The target was the bacterial biotin carboxyl carrier protein of acetyl-CoA carboxylase.

Target sequence: MAEVLSPIPGTFYRKPNPDAAPFVEIGSEVNEDTTVCLVEVMKTFNEIKAGAKGKIVDIKAENEQFVNPGDVLFVIE

Starting minibinder sequence: DYVFGQYSEYVEIDGKTYKVVLFIVLNEDKNEDGYYTVEFYIVLLDENGNIVYVEEETEEVEEFDEEKEEEIEEEGYDMLMEFIEELQ

Predicted structure:
């Protein structure tokens, strides 16, 4: 079991743009380099990587929610 | 909430490079007592960008204008430099 934490504060986005599908959903298989979301801080969009191999079993933040450093964003099993 | 201050420095500890970042976050909604809250996050990141440590401090302010914002940014920068000094 691994948790994906936000390293930065900012606005959490599940999608690369409003019209796209989310980067991942519950059930998605990921590896260490898979982008799982964006976090926007001061107009810069930062890609957050899964950092682990496995399956997304939970998503702890909602699209456009403000998140803080250390907040759990995803759970991987 | 929004971030209005971000400062960073690189530090070397035992031959490894870390990034220390201060983020200053304003909670736009006043609390129960009628104050805005300002959160200071000091995040220590390793060379791969993984969180090693997170420290949080909170300050309450009665009003938030440009003068107060600058005072808080200066306070945050002092916190960052003090944290870095303690690492070395």
């Amino acid at each position: 079991m691994a948790e994906v934490l936000s390293p930065i504060p900012g606005t959490f986005y599940r999608k690369p743009n409003p019209d796209a599908a989310p980067f991942v959903e519950i059930g998605s298989e990921v590896n260490e380099d898979t982008t799982v979301c964006l976090v926007e801080v001061m107009k810069t969009f930062n890609e957050i990587k899964a950092g682990a191999k496995g399956k997304i079993v939970d998503i702890k933040a909602e699209n456009e929610q403000f998140v803080n450093p250390g907040d759990v964003l995803f759970v991987i099993e | 909430d929004y971030v209005f201050g971000q400062y960073s420095e690189y530090v070397e500890i035992d031959g490894k490079t870390y990034k220390v970042v201060l983020f200053i976050v304003l909670n736009e909604d006043k609390n129960e007592d009628g104050y805005y809250t300002v959160e200071f996050y000091i995040v220590l990141l390793d060379e791969n960008g993984n969180i090693v440590y997170v420290e949080e401090e909170t300050e309450e302010v009665e009003e938030f204008d440009e003068e107060k914002e600058e005072e808080i940014e200066e306070e945050g920068y002092d916190m960052l430099m003090e944290f870095i000094e303690e690492l070395q």

All structures and binding effects here are computed estimates that only experiments could confirm.

Changing the binder's Val3 to Ser seemed, in the prediction, to diminish affinity sharply. Val3, on the first strand, had packed against the target's Pro9, Val41 and Met42, and with serine the binder could not be placed reliably. A small hydroxyl side chain was probably a poor substitute for valine's branched hydrocarbon on so nonpolar a patch. The starting design remained the running best.

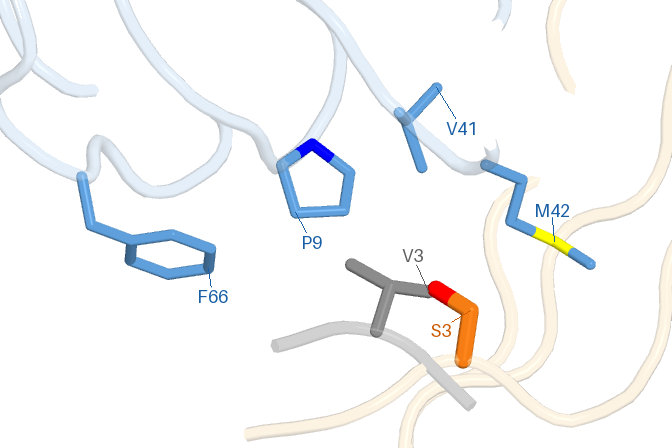
Binder Val3 to Ser beside target Pro9, Val41, Met42 and Phe66, with the old side chain gray, the new one orange and target residues blue. In every panel, a dashed line is a polar contact in that particular model; the discussion ignores those that don't recur across predictions.

With Val3 to Leu, predicted binding came out weaker than for the running best, though the drop was smaller than with serine. The pose was again uncertain. Leucine kept the nonpolar character but was longer and branched farther from the backbone, so the target's Pro9, Val41 and Met42 apparently selected for shape as well. Valine stayed.

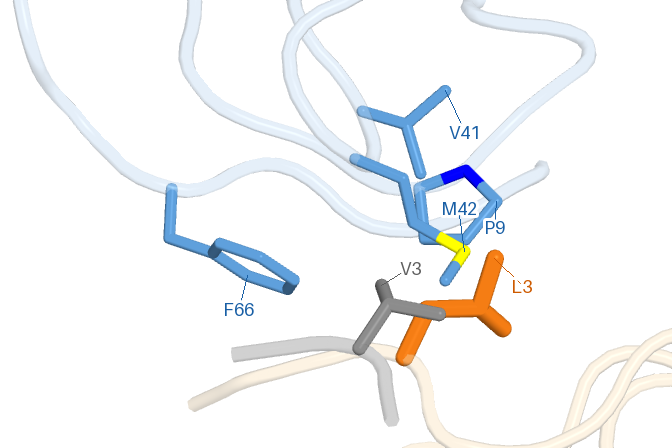
Binder Val3 to Leu, with target Pro9, Val41, Met42 and Phe66.

If the binder underwent Gln6 to Tyr and Tyr41 to Leu, its complex was expected to form less readily. Gln6 had only grazed the target's Val41 and Met42, whereas Tyr41, on the third strand, had hydrogen-bonded to target Asn68 and packed against both Asn68 and Pro69. Losing that ring was a plausible cause, but with no dependable pose and both edits made together, the bulkier residue at position 6 could not be excluded. Neither was kept.

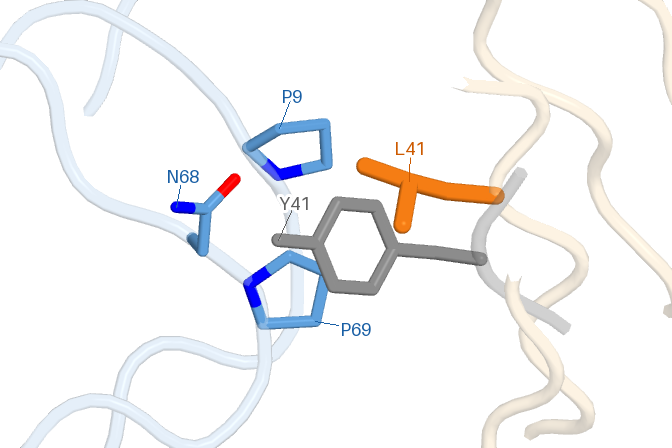
Binder Tyr41 to Leu, with target Pro9, Asn68 and Pro69.

Ile51 to Met seemed to enhance the modelled affinity. From a binder loop, the isoleucine had rested on the target's Leu5 and Pro7; methionine kept Pro7 and reached Pro69 in place of Leu5. The binder's Phe23 also picked up target Val41. A flexible, unbranched nonpolar chain may have let the binder settle more closely, and this variant became the running best.

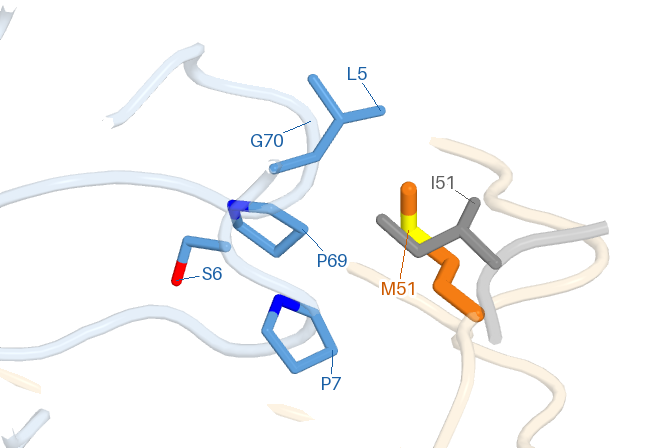
Binder Ile51 to Met, with target Leu5, Ser6, Pro7, Pro69 and Gly70.

With Asp1 to Asn and Tyr41 to Trp, computed binding came out stronger than for the running best. The binder's first residue lay against target Phe66 before and after, now without its side-chain charge. Trp41 still covered target Asn68 and Pro69 but lacked the tyrosine's hydrogen bond, which was evidently dispensable here. Either a broader ring over the proline or a neutral neighbour for Phe66 could have helped, and both edits were carried forward.

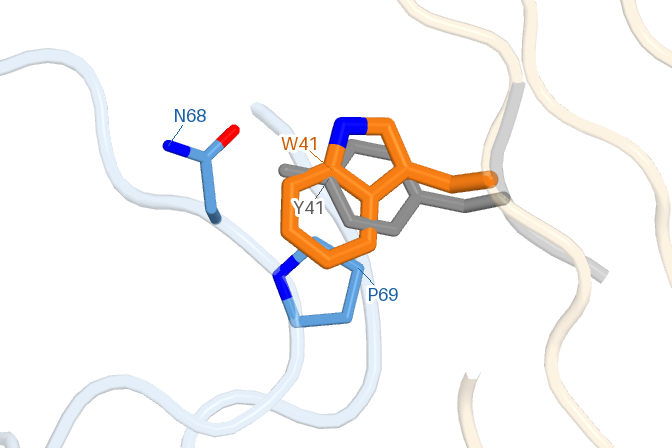
Binder Tyr41 to Trp, with target Asn68 and Pro69.

Given Leu45 to Phe and Glu82 to Asp, the binder was predicted to form its complex more readily. Leu45, on the third strand, had scarcely reached the target's Pro7, while phenylalanine packed against it. The binder's Met51 meanwhile regained target Leu5 and let go of Pro69 and Gly70. Position 82, in the helix, had no lasting target contact in either form. Aromatic rings sit well on proline, making Phe45 the likelier contributor, though it was not tested alone. Both edits joined the running best.

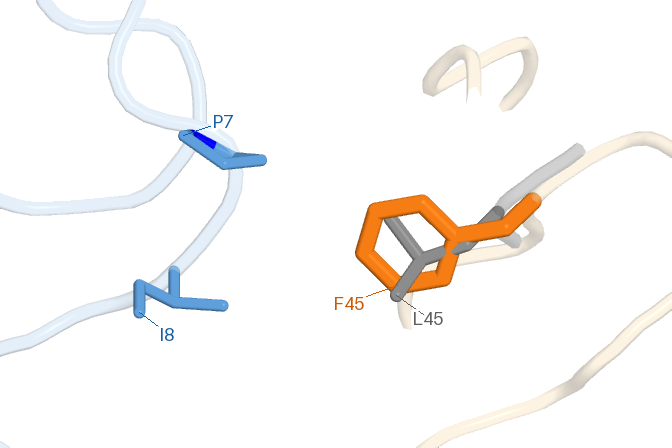
Binder Leu45 to Phe, with target Pro7 and Ile8.

Val3 to Arg seemed to diminish predicted affinity severely. By this point the binder's Val3 touched target Phe66 as well as Pro9, Val41 and Met42, and arginine left no trustworthy arrangement of the complex. A long, charged side chain presumably had neither room nor a partner among those nonpolar groups. The edit was dropped.

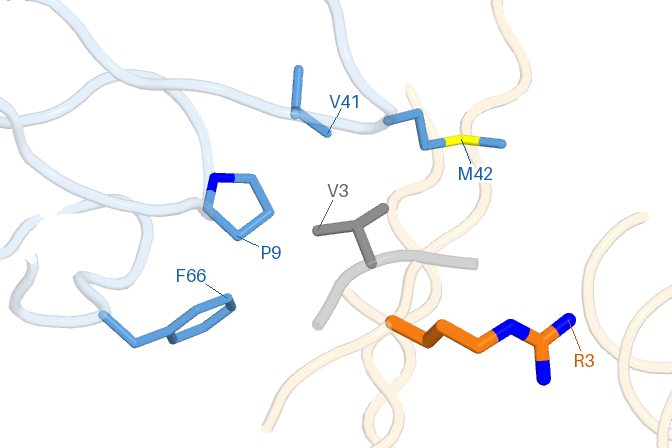
Binder Val3 to Arg, laid onto the earlier design's pose, with target Pro9, Val41, Met42 and Phe66.

With Val3 to His and Val25 to Lys, modelled binding came out far weaker than for the running best. Val25, on the second strand, had shared the target's Pro9 and Phe66 with Val3. The variant could not be positioned with confidence, perhaps because a polar ring and a charged amine now faced a surface that both valines had shielded from water. Their separate costs were unknown, and both valines stayed.

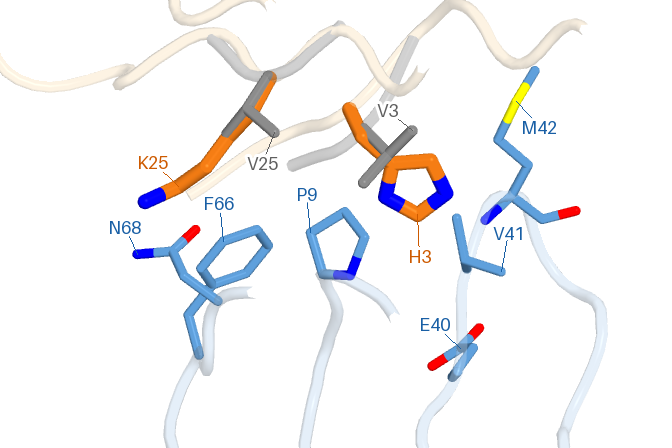
Binder Val3 to His and Val25 to Lys, laid onto the earlier design's pose, with target Pro9, Glu40, Val41, Met42, Phe66 and Asn68.

If the binder underwent Phe4 to Met and Phe45 to Gly, its complex was expected to form much less readily. Phe4 had only brushed target Met42, while Phe45 had covered Pro7. No reliable pose emerged. Glycine removed the side chain that met Pro7 and may have loosened the strand too, although replacing Phe4 could also have disturbed the binder's own packing. The running best was unchanged.

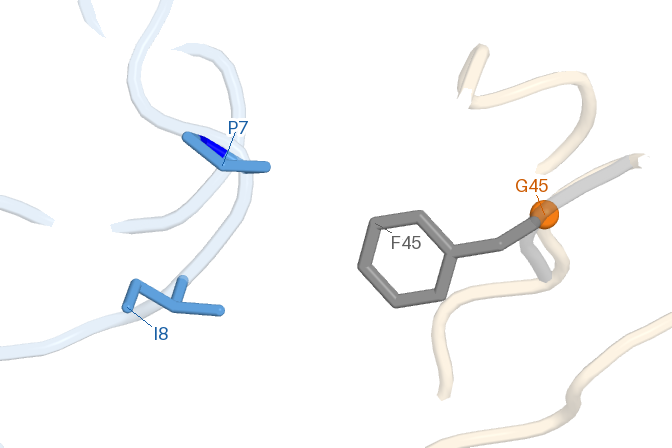
Binder Phe45 to Gly, laid onto the earlier design's pose, with target Pro7 and Ile8.

Together, Phe23 to Met, Val25 to Ile, Phe45 to Gln and Val54 to Pro seemed to diminish computed affinity greatly. Phe23, on the second strand, had lain against the target's Ile8, Pro9 and Val41. Val25 had met Pro9 and Phe66, Phe45 had met Pro7, and Val54 had just reached Pro69. The new placement was unresolved. Losing aromatic faces and putting proline into the fourth strand, where it could not donate a backbone hydrogen bond, were all possible causes. None of the edits was retained.

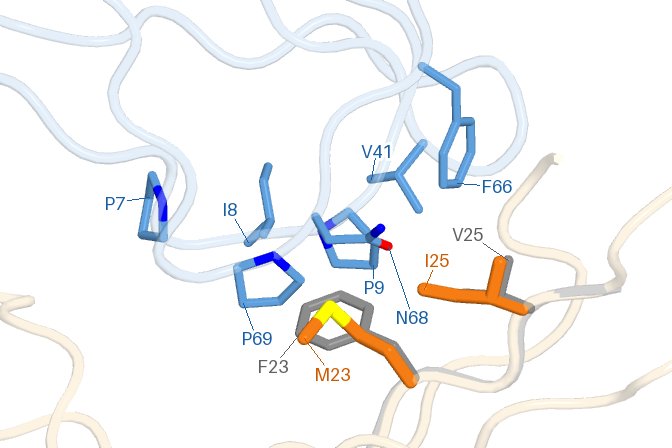
Binder Phe23 to Met and Val25 to Ile, laid onto the earlier design's pose, with target Pro7, Ile8, Pro9, Val41, Phe66, Asn68 and Pro69.

With Asn1 to Ser, Gln6 to His, Phe45 to Tyr and Met51 to Arg, predicted binding came out much weaker than for the running best. Asn1 had rested on target Phe66, and Gln6 had skimmed Val41 and Met42. Phe45 and Met51 had shared target Pro7, with Met51 also on Leu5. Arginine's charge beside that nonpolar pair was a natural suspect, but without a credible pose or separate tests it remained only that. The variant was set aside.

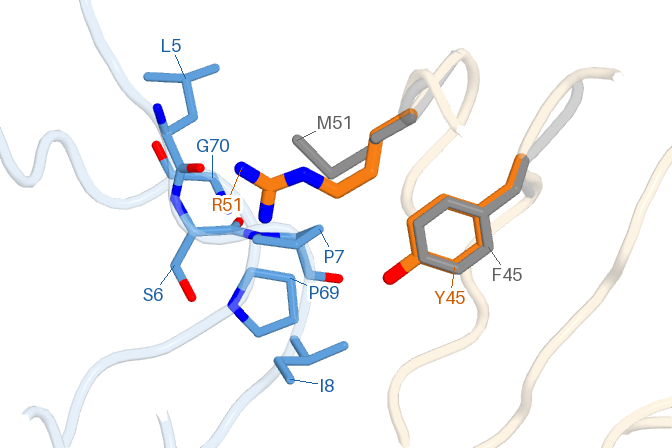
Binder Met51 to Arg and Phe45 to Tyr, laid onto the earlier design's pose, with target Leu5, Ser6, Pro7, Ile8, Pro69 and Gly70.

After Gln6 to Val, Val20 to Ala, Glu47 to Lys and Val54 to Leu, the complex was predicted to form more readily. The clearest change was at binder position 54, where leucine's extra length turned a glancing touch on target Pro69 into real packing. Val6 stayed as marginal to target Val41 and Met42 as glutamine had been, and positions 20 and 47 made no steady contact. Leu54 offered the simplest explanation, without being isolated, and the whole set entered the running best.

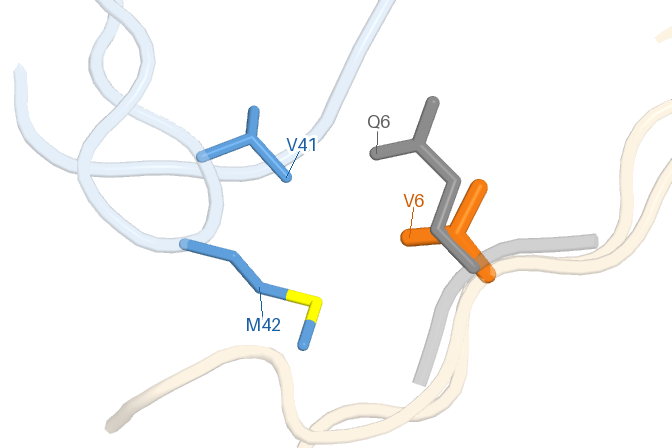
Binder Gln6 to Val, with target Val41 and Met42.

Val3 to Ser combined with Val43 to Gln seemed to diminish modelled affinity drastically. Val3 had been packed against the target's Pro9, Val41, Met42 and Phe66, and Val43, on the third strand, against Pro69. Both nonpolar side chains became polar, and the binder had no well-defined seat. Since Ser3 alone had already been very costly, this said little about Gln43. Both edits were discarded.

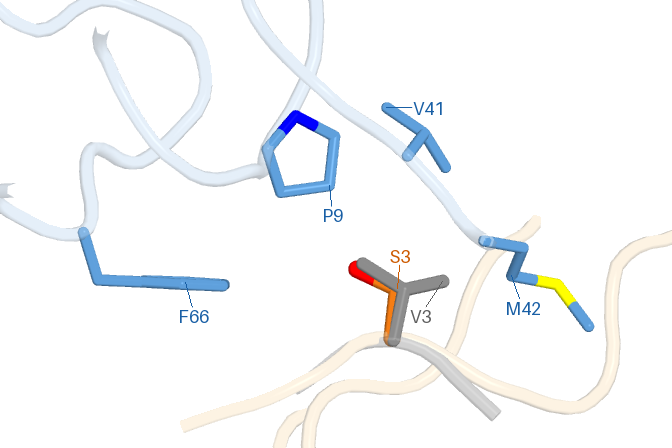
Binder Val3 to Ser, laid onto the earlier design's pose, with target Pro9, Val41, Met42 and Phe66.

With Asn1 to Val and Met51 to Ser, computed binding came out far weaker than for the running best. Asn1 had lain on target Phe66 and Met51 on Leu5, and the variant's position was too uncertain to read new contacts. Serine was probably too short and polar to cover the leucine, though a contribution from Val1 could not be ruled out. Asn1 and Met51 were kept.

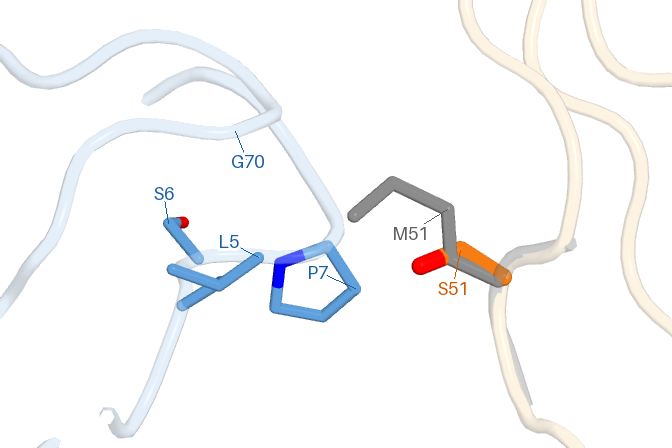
Binder Met51 to Ser, laid onto the earlier design's pose, with target Leu5, Ser6, Pro7 and Gly70.

If the binder underwent Val25 to Glu and Met51 to Tyr, its complex was expected to form far less readily. Again there was no convincing pose. Glutamate put a charge where Val25 had met the target's Pro9 and Phe66, and tyrosine put a rigid ring where the pliable Met51 had met Leu5. Either could have spoiled the fit, and neither went forward.

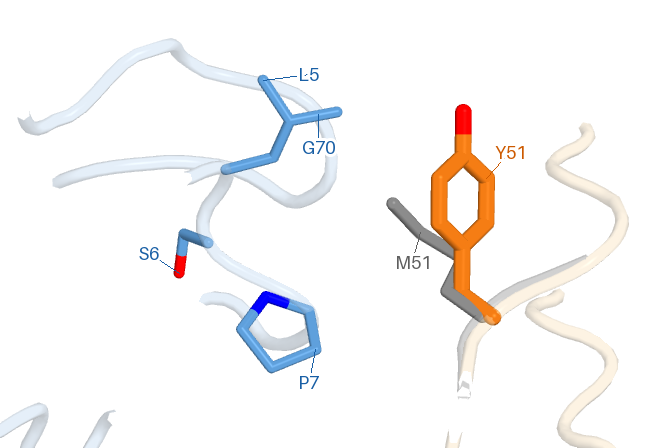
Binder Met51 to Tyr, laid onto the earlier design's pose, with target Leu5, Ser6, Pro7 and Gly70.

Phe45 to Gln with Leu54 to Glu seemed to diminish predicted affinity steeply. Here the new contacts could be read. Gln45 gave up the packing on target Pro7 and merely grazed Ile8, while Glu54 only skimmed Pro69 and Gly70 where leucine had packed on Pro69. This suggested that the proline rings wanted nonpolar cover, though the loss could not be divided between the edits. The running best stood.

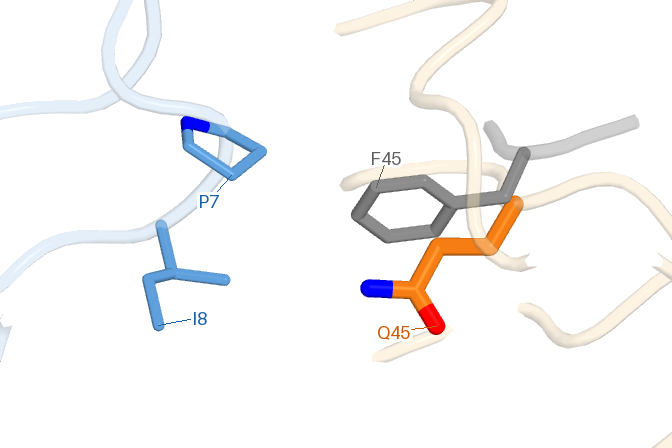
Binder Phe45 to Gln, with target Pro7 and Ile8.

With Asp29 to Glu, modelled binding came out about equal to that of the running best. This binder loop position had no persistent contact with the target before or after, and the edit kept the charge while adding only a methylene, so little effect was unsurprising. Asp29 stayed.

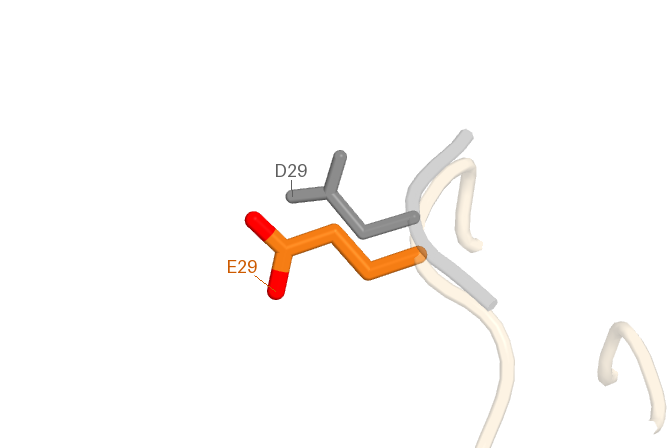
Binder Asp29 to Glu, with no target residue close enough to be drawn.

Given Val21 to Thr and Asn27 to Gln, the binder was predicted to form its complex more readily. Neither position 21, on the second strand, nor position 27, in a loop, held a steady contact with the target before or after, so the contacts did not explain the gain. Both edits were carried forward.

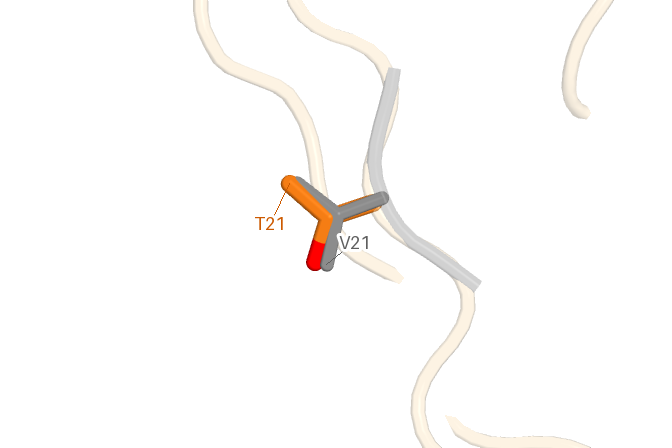
Binder Val21 to Thr, with no target residue close enough to be drawn.

That variant was the best overall, with a confidently modelled interface and predicted binding far stronger than that of the starting design.

Final sequence: NYVFGVYSEYVEIDGKTYKATLFIVLQEDKNEDGYYTVEFWIVLFDKNGNMVYLEEETEEVEEFDEEKEEEIEEEGYDMLMDFIEELQ

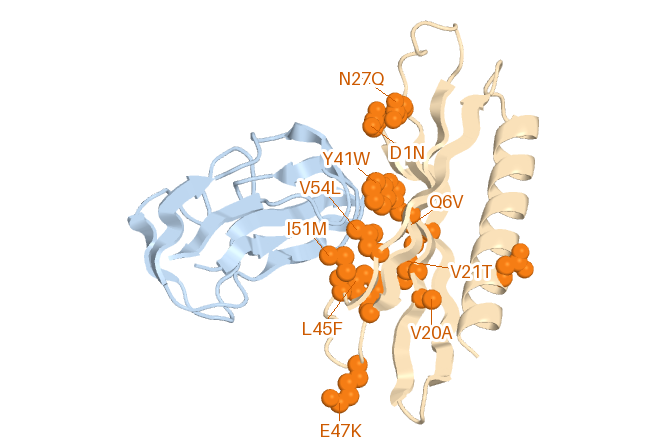
The whole final complex, with the target pale blue, the binder pale orange and side chains that differ from the start as orange spheres.

The predictions favored a closely fitted, largely nonpolar binder face over the target's Pro7, Pro9 and Pro69 and their neighbours. The firmest preference was for a compact valine at binder position 3, against target Pro9, Val41, Met42 and Phe66, where serine, arginine and even leucine each fared worse alone. Beside it, the best design kept Val25 on target Pro9 and Phe66, and Phe23 on Ile8, Pro9 and Val41. Flexible, nonpolar methionine was favored over isoleucine at binder position 51, by target Leu5 and Pro7.

On the less direct evidence of combined edits, the predictions favored phenylalanine at binder position 45 over target Pro7, tryptophan at 41 over Asn68 and Pro69, and a neutral asparagine at 1 beside Phe66, with the aliphatic Val43 and Leu54 completing the cover of Pro69. A hydrogen bond from position 41 to target Asn68 was not required. They disfavored variants that put charged or polar side chains at binder positions 3, 25, 43, 45, 51 or 54, stripped the rings from 23, 41 or 45, or placed proline in the fourth strand.